# Side-chain swaps in a minibinder against an archaeal SCP2 domain

A helix-borne phenylalanine stood out at this site on an archaeal SCP2 domain-containing protein, an aromatic ring among lysines and arginines. Every structure here was computed, and every effect on binding came from a calculated interface score rather than an experiment.

Target sequence: MTDLITVFEPICREVEGQIKGALGGLAGIVVKSYLPQHWIFVTETETVTFAVDSKGNASVANGTSASPDVIIGIDHKYLTEALKTRTRPSFDPKTFDLKFHTAKGRTAFNFIRKRLGL

Starting binder, 63 residues: SSSSSAKVRREIEKLVKIAAKIIAKLRKMEEEGGDEEEIEELEEELEETMELAFYYEKYYLPP

Modelled complex:
């Protein structure tokens, strides 16, 4: 069984590169206004938090966040396969339960997902 | 290094200012409980504005 932290590691490196690049560009002030981000992935076997800090550093850790922006309920196998293949999962409500806790979370989730091809 | 790069930079800066104004409106509406339809329209405008700014920066400015 492949744990989510292992699966997320290359995703963290890619997100980190893209966010830091955007922070250094002409639109950096806008990008900064959406950081930090905390996305909680809840599966049947694990719960992990994917985070991007105010400097664009991306990480993943076991457990939840006290200040979530997005909470994603999703099947573990479906998530791991989507992340490994970089295939956009179907975001059909029957496939996952998506809850936006902040407006900045809604905008950042859609933006980051599109730029990663997810 | 030409006037065309300077023009593109100015266009990007205008888009960033527009985005900042949209963000300010959205944050005020979040605080006060704004109209859902207007919130959705502003979010779409923000996304379009930022995508255009990033597109210009990627394809029309030197690294």
């Amino acid at each position: 069984m492949t744990d989510l932290i292992t699966v997320f590691e290359p995703i963290c490196r890619e997100v980190e590169g893209q966010i830091k690049g955007a922070l250094g560009g002409l639109a950096g002030i806008v990008v900064k206004s959406y950081l930090p981000q905390h996305w909680i992935f809840v599966t049947e076997t694990e719960t992990v938090t994917f985070a991007v800090d105010s400097k664009g550093n991306a990480s993943v850790a076991n457990g939840t966040s006290a200040s979530p922006d997005v909470i994603i309920g999703i099947d573990h196998k479906y998530l791991t396969e989507a992340l490994k293949t970089r295939t956009r999962p179907s975001f059909d409500p029957k496939t996952f339960d998506l809850k936006f806790h902040t407006a900045k979370g809604r905008t950042a989730f859609n933006f980051i997902r599109k730029r990663l091809g997810l | 290094s030409s006037s065309s790069s300077a023009k593109v930079r100015r266009e990007i800066e205008k888009l960033v200012k527009i985005a900042a104004k949209i963000i300010a409106k959205l944050r005020k509406m979040e605080e006060e409980g704004g109209d859902e339809e207007e919130i959705e329209e502003l979010e779409e405008e923000l996304e379009e504005t930022m995508e255009l700014a990033f597109y210009y920066e990627k394809y029309y400015l030197p690294p």

That ring, the target's Phe111, shared a basic stretch with Arg106, Lys114 and Arg115. The site also included a loop, Gly25 to Ala27, and a helix bearing Val30 and Tyr34. The binder lay across these features with two helices. Each variant was built on the best design so far, the incumbent, and compared with it.

## V16L and I23Y

On the binder's first helix, Val16 rested against target Ala27, and Ile23 against target Val30 and Tyr34. Swapping them for leucine and tyrosine was predicted to be severely damaging. No reliable pose emerged. Both side chains grew, so crowding was plausible, but neither could be blamed alone.

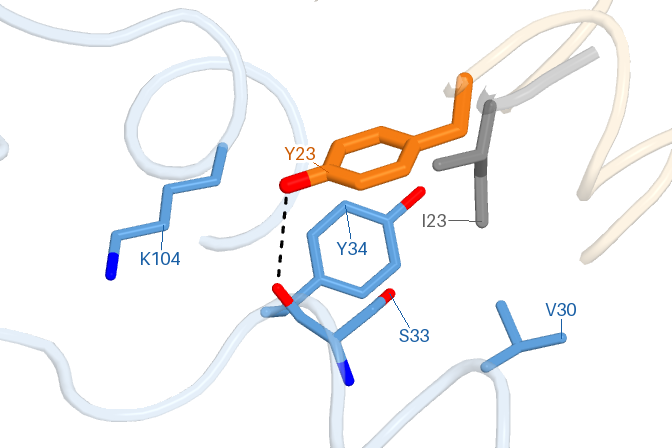
I23Y with target Val30, Ser33, Tyr34 and Lys104; close-ups show the old side chain in gray, the new one in orange and target residues in blue. Here and below, any dashes link polar atoms that lie close in one sampled model; some don't hold up in repeat predictions, and the text doesn't count them.

## R27Q and E57L

Binder Arg27, on the first helix, hydrogen-bonded to the backbone of target Ser33. Glu57, on the second, lay against target Gly25 and hydrogen-bonded to the backbone of Leu26. The variant scored below the incumbent, and its placement was uncertain. A leucine side chain cannot hydrogen-bond, which may have cost the binder its hold on the loop, although R27Q was not tested separately.

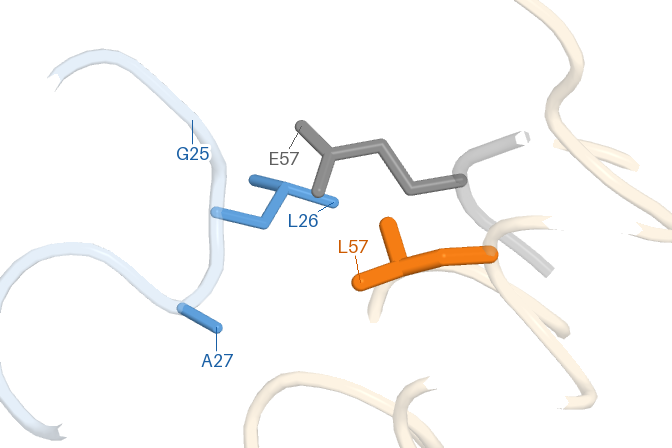
E57L beside target Gly25, Leu26 and Ala27.

## E51I and E57Q

These swaps neutralized two second-helix glutamates: Glu51, which touched target Phe111, and Glu57 at the target loop. The calculation disfavored the pair and gave no dependable pose. Glutamine keeps glutamate's length but is a weaker hydrogen-bond acceptor, so the loop may have preferred a carboxylate. The branched isoleucine could also have contributed.

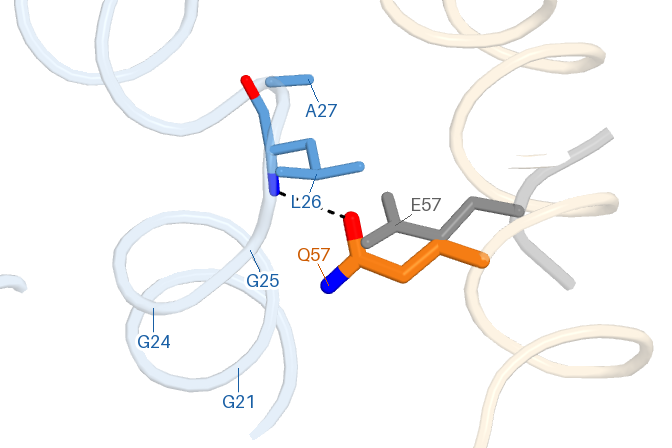
E57Q with target Gly21, Gly24, Gly25, Leu26 and Ala27.

## R9E, I12P and E51Q

Arg9 and Ile12, early in the binder's first helix, both leaned on target Leu26, while Glu51 met target Phe111. The triple swap was inferior by the score and could not be placed with confidence. Proline disrupts helical hydrogen bonding, making it a natural suspect, though its effect was not isolated.

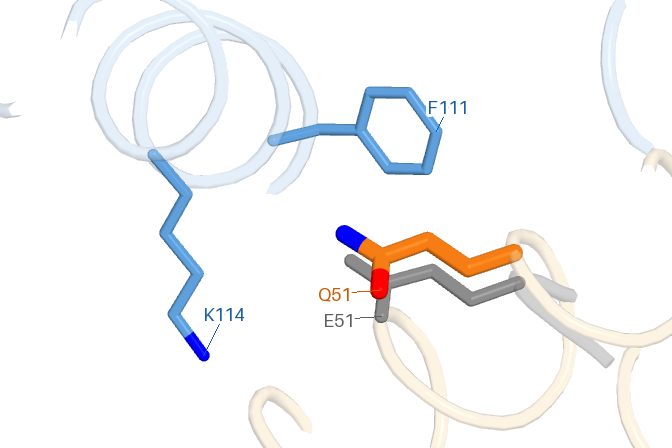
E51Q near target Phe111 and Lys114.

## V16M, R27T and E57W

This variant altered the binder's contact with target Ala27 and its hydrogen bonds to the backbone at target Ser33 and Leu26. It was predicted to weaken binding, with no trustworthy pose to inspect. Methionine and tryptophan both added bulk opposite the loop, where there may have been little room.

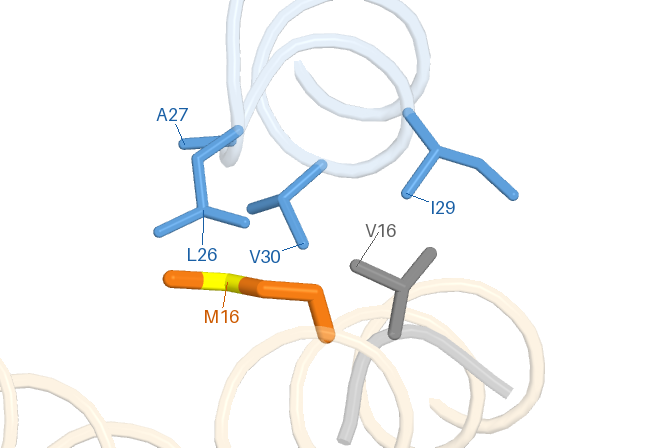
V16M with target Leu26, Ala27, Ile29 and Val30.

## E44D

Glu44, on the binder's second helix, had no steady contact with the target. Shortening it to aspartate was predicted to be tolerated, and the incumbent stayed. Asp44 likewise touched nothing consistently, and the charge was conserved. Elsewhere, binder Met50 picked up target Phe111, without apparent benefit.

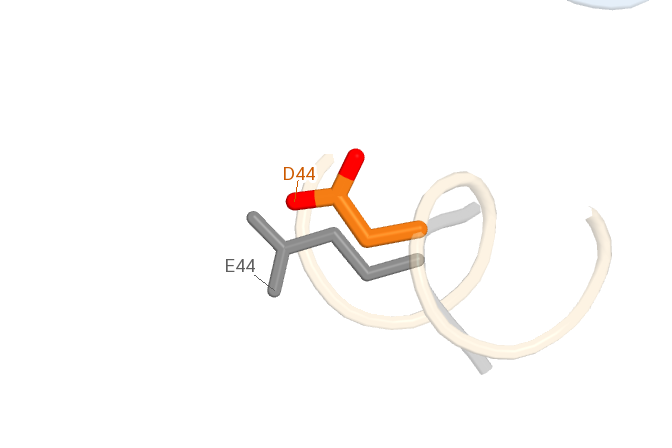
E44D, with no target residue close enough to draw.

## E31N

Binder Glu31, late in the first helix, also lacked a lasting target contact. Asparagine scored about level with it and was not kept. The new residue stayed clear of the target, probably explaining the indifference, and the contact between binder Met50 and target Phe111 appeared again.

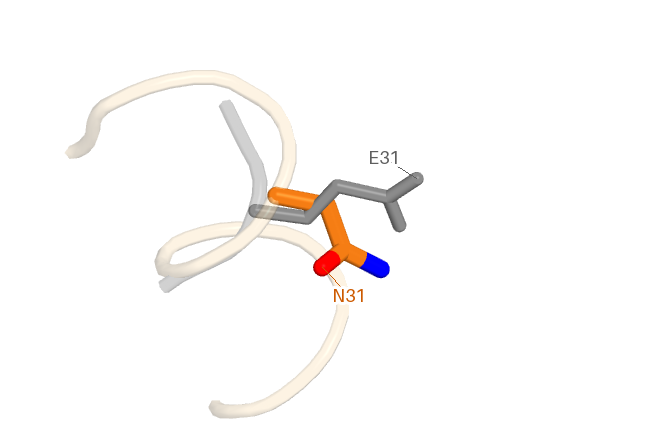
E31N, with no target residue within drawing range.

## L26I

The binder's own Leu26 sat on the first helix without engaging the target. The calculation had no real preference between it and isoleucine, so leucine remained. Ile26 made no steady contact either, and binder Ala19 slipped away from target Val30 at no evident cost.

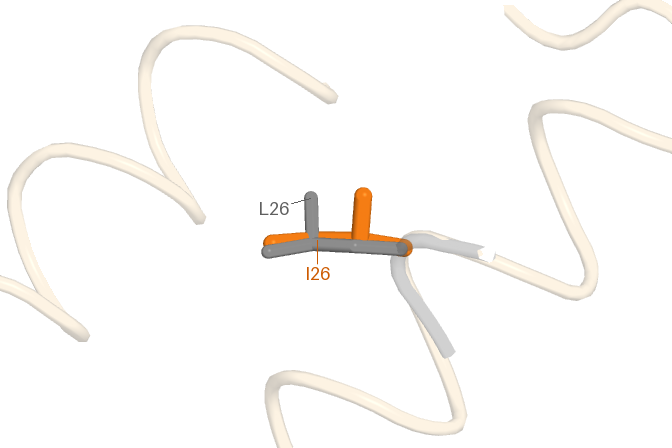
Binder swap L26I, with no target residue near enough to show.

## E30R

Binder Glu30, toward the end of the first helix, touched target Ala103. Reversing its charge left predicted binding essentially unchanged, and the swap was dropped. Arg30 kept that contact and hydrogen-bonded to target Thr107, but came close to the like-charged Arg106, while binder Arg27 lost its bond to target Ser33. Gains and losses may have cancelled.

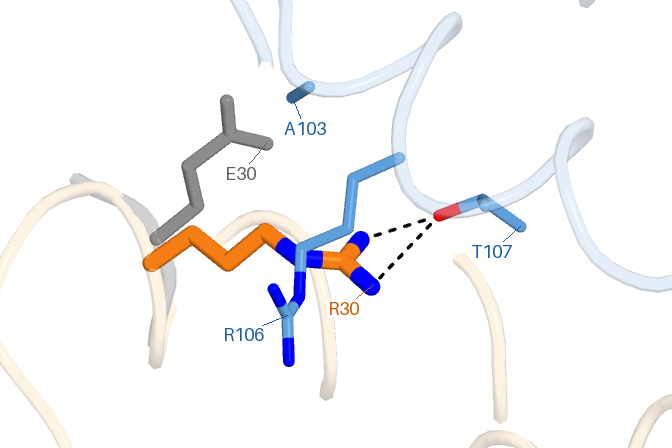
E30R with target Ala103, Arg106 and Thr107, the old binder laid onto the new pose.

## R27E, E30V and L46F

Binder Arg27 bonded to the backbone of target Ser33, Glu30 touched target Ala103, and Leu46, on the second helix, only grazed target Tyr34 and Thr107. Together, the three swaps were predicted to be advantageous, and this variant became the incumbent.

Phe46 settled against target Val30 and Tyr34, and the binder's new Val30 against target Ala103 and Arg106. Glu27 gave up the backbone bond and just brushed target Ala103 and Lys104, while binder Ala19 lost target Val30. Fuller nonpolar packing and an acid near the basic stretch were both plausible benefits, but the credit could not be divided.

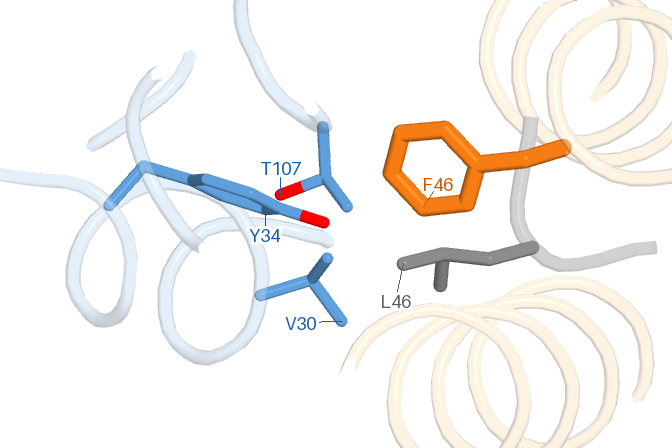
L46F with target Val30, Tyr34 and Thr107.

## M50S

In the incumbent, Met50 on the binder's second helix spanned target Val30 and Phe111. Serine in its place scored far below the incumbent. Ser50 still touched Phe111 but no longer reached Val30. This lone swap suggested that a long, nonpolar side chain was needed to fill the space between the two target helices.

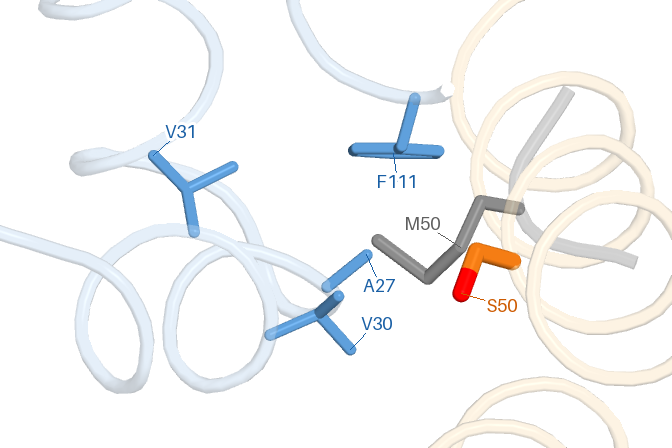
M50S with target Ala27, Val30, Val31 and Phe111.

## V30A, E36Q and I39K

All three binder positions faced target Arg106: Val30 lay against it and Ala103, Glu36 formed a salt bridge with it, and Ile39 skimmed it. The combination was disfavored by the calculation. Ala30 now only grazed Ala103, Gln36 hardly reached Arg106, and Lys39 made no steady contact. Lost packing and a poorer charge match were both likely contributors.

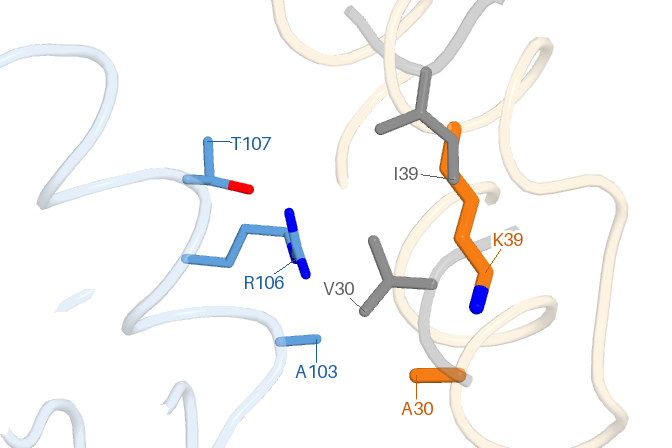
V30A and I39K near target Ala103, Arg106 and Thr107.

## E51M and L61I

Binder Glu51 by now formed a salt bridge with target Arg115, and Leu61, in the binder's tail, lightly touched target Leu26. The pair was predicted to be tolerated but offered no gain and was left behind. Met51 lay against target Phe111 and Arg115, Ile61 lost touch with the target, and binder Glu27 gained packing on target Ala103. Nonpolar contact may have compensated for the salt bridge.

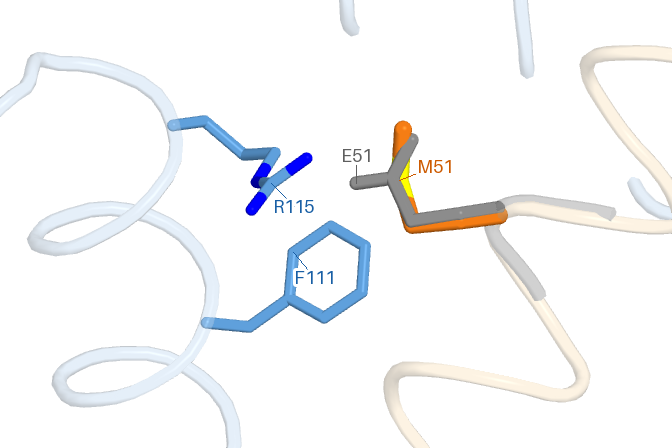
E51M with target Phe111 and Arg115.

## I22L and E31N

On the binder's first helix, Ile22 had no steady target contact and Glu31 just brushed target Ala103. This variant was superior by the score and took over as the incumbent. The contacts did not explain why, since Leu22 and Asn31 behaved like their predecessors. E31N alone had been neutral, but in an earlier design, so the gain could not be assigned to I22L.

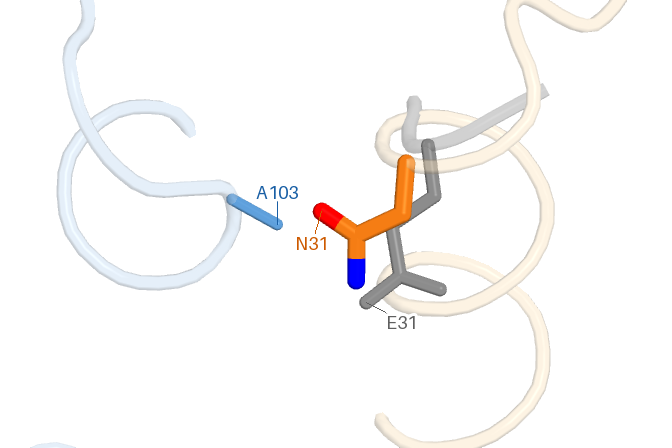
E31N beside target Ala103.

## A20Q

Ala20, midway along the binder's first helix, made glancing contact with target Val30. Glutamine was predicted to strengthen binding and was carried forward. Gln20 itself only skimmed target Ile29 and Val30, but binder Ala19 regained target Val30 and binder Phe54 gained target Ala27. The benefit may have come from a small reseating of the helices.

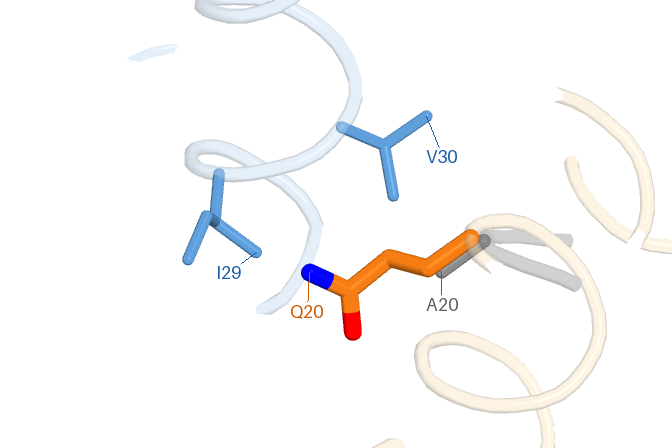
A20Q with target Ile29 and Val30.

## N31H, E43K and E47R

Binder Asn31 grazed target Ala103. On the second helix, Glu43 formed a salt bridge with target Arg106, while Glu47 paired with target Lys114 and touched Phe111. The variant was predicted to be heavily damaging.

His31 had no steady contact. Lys43 lay against target Arg106 and Asn110, and Arg47 against Phe111, but each now had a positive neighbor, Arg106 and Lys114 respectively. Turning attraction into repulsion was the likeliest cause, and added packing by binder Gln20, Ile39 and Phe54 did not offset the loss.

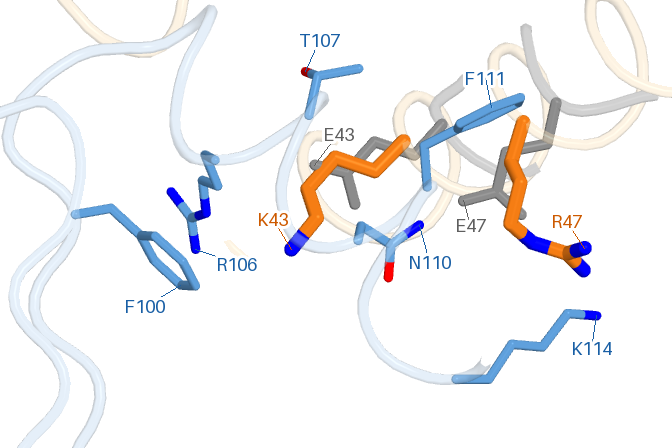
E43K and E47R with target Phe100, Arg106, Thr107, Asn110, Phe111 and Lys114.

## F46Y and E57S

Binder Phe46 nestled against target Val30, Tyr34 and Thr107, and Glu57 held the target loop through packing and its backbone hydrogen bond. The double swap scored below the incumbent. Tyr46 retained only Val30, and Ser57 lost the loop. Binder Ile23 also parted from target Val30 and Tyr34, and binder Glu47 from target Phe111. The tyrosine hydroxyl may have fitted poorly, and serine was probably too short; either could have explained the decline.

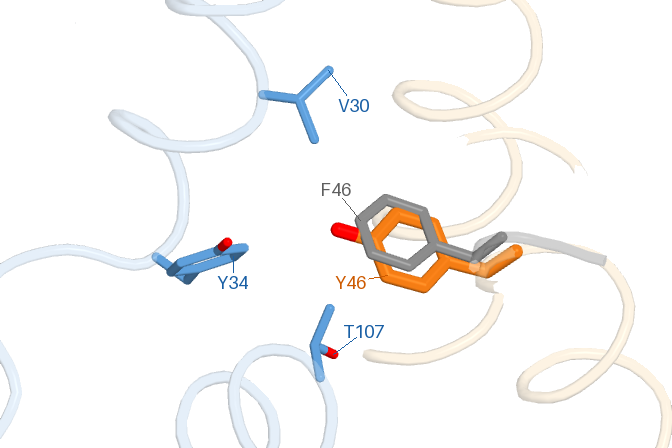
F46Y with target Val30, Tyr34 and Thr107.

## I23S

Ile23, on the binder's first helix, still lay against target Val30 and Tyr34. The calculation favored serine, and the swap was kept. Ser23 gave up Val30 but stayed against Tyr34 and hydrogen-bonded to it. Binder Val30 gained packing on target Arg106, while binder Glu43 lost its packing there but kept the salt bridge. A small hydroxyl-bearing residue apparently suited this spot beside Phe46, consistent with the earlier suspicion that tyrosine was too bulky.

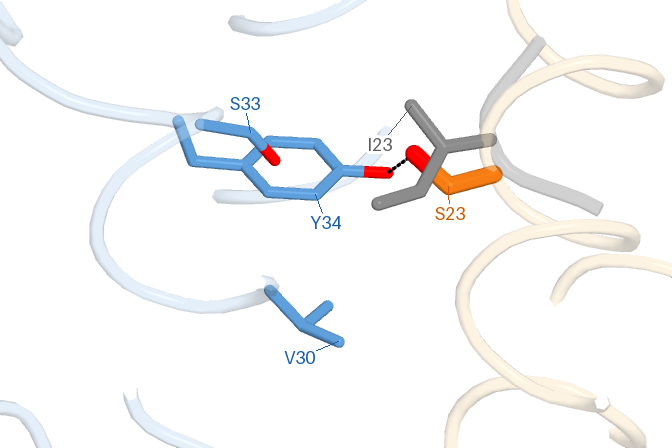
I23S with target Val30, Ser33 and Tyr34.

## The resulting design

The I23S variant was the overall best. It carried A20Q, I22L, I23S, R27E, E30V, E31N and L46F, scored far above the start, and had a confidently predicted interface.

Final binder: SSSSSAKVRREIEKLVKIAQKLSAKLEKMVNEGGDEEEIEELEEEFEETMELAFYYEKYYLPP

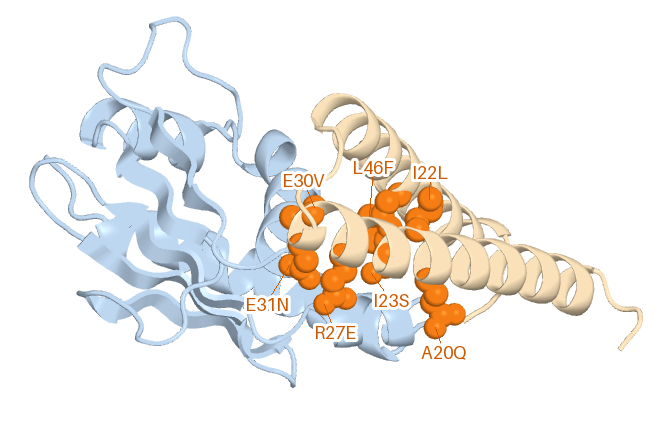
The whole final complex, with the target in pale blue, the binder in pale orange and side chains that differ from the start as orange spheres.

## What this target wanted

The predictions favored a nonpolar core on the binder's second helix. Met50 bridged target Val30 and Phe111, and had the clearest single-swap support. Phe46 covered target Val30, Tyr34 and Thr107, while Phe54, never varied, met target Ala22, Ala27, Val31 and Phe111.

Opposite the basic stretch, they favored acids: binder Glu36 and Glu43 paired with target Arg106, Glu47 lay on Phe111, and Glu51 paired with Arg115, although methionine was tolerated there. At the target loop, binder Arg9 and Ile12 rested on Leu26, Val16 on Ala27, and Glu57 bonded to the backbone. Every variant replacing Glu57 scored lower, though always alongside other swaps.

On the first helix, the calculation preferred serine at position 23 to bond with target Tyr34, and glutamine at 20. Valine at 30 and glutamate at 27, both near target Ala103, were favored as part of a group.

The predictions argued most strongly against a short polar residue at binder position 50 and positive charges at 43 and 47 together. On less direct evidence, they also discouraged extra bulk at 16 and 23, tyrosine at 46, and proline within the first helix.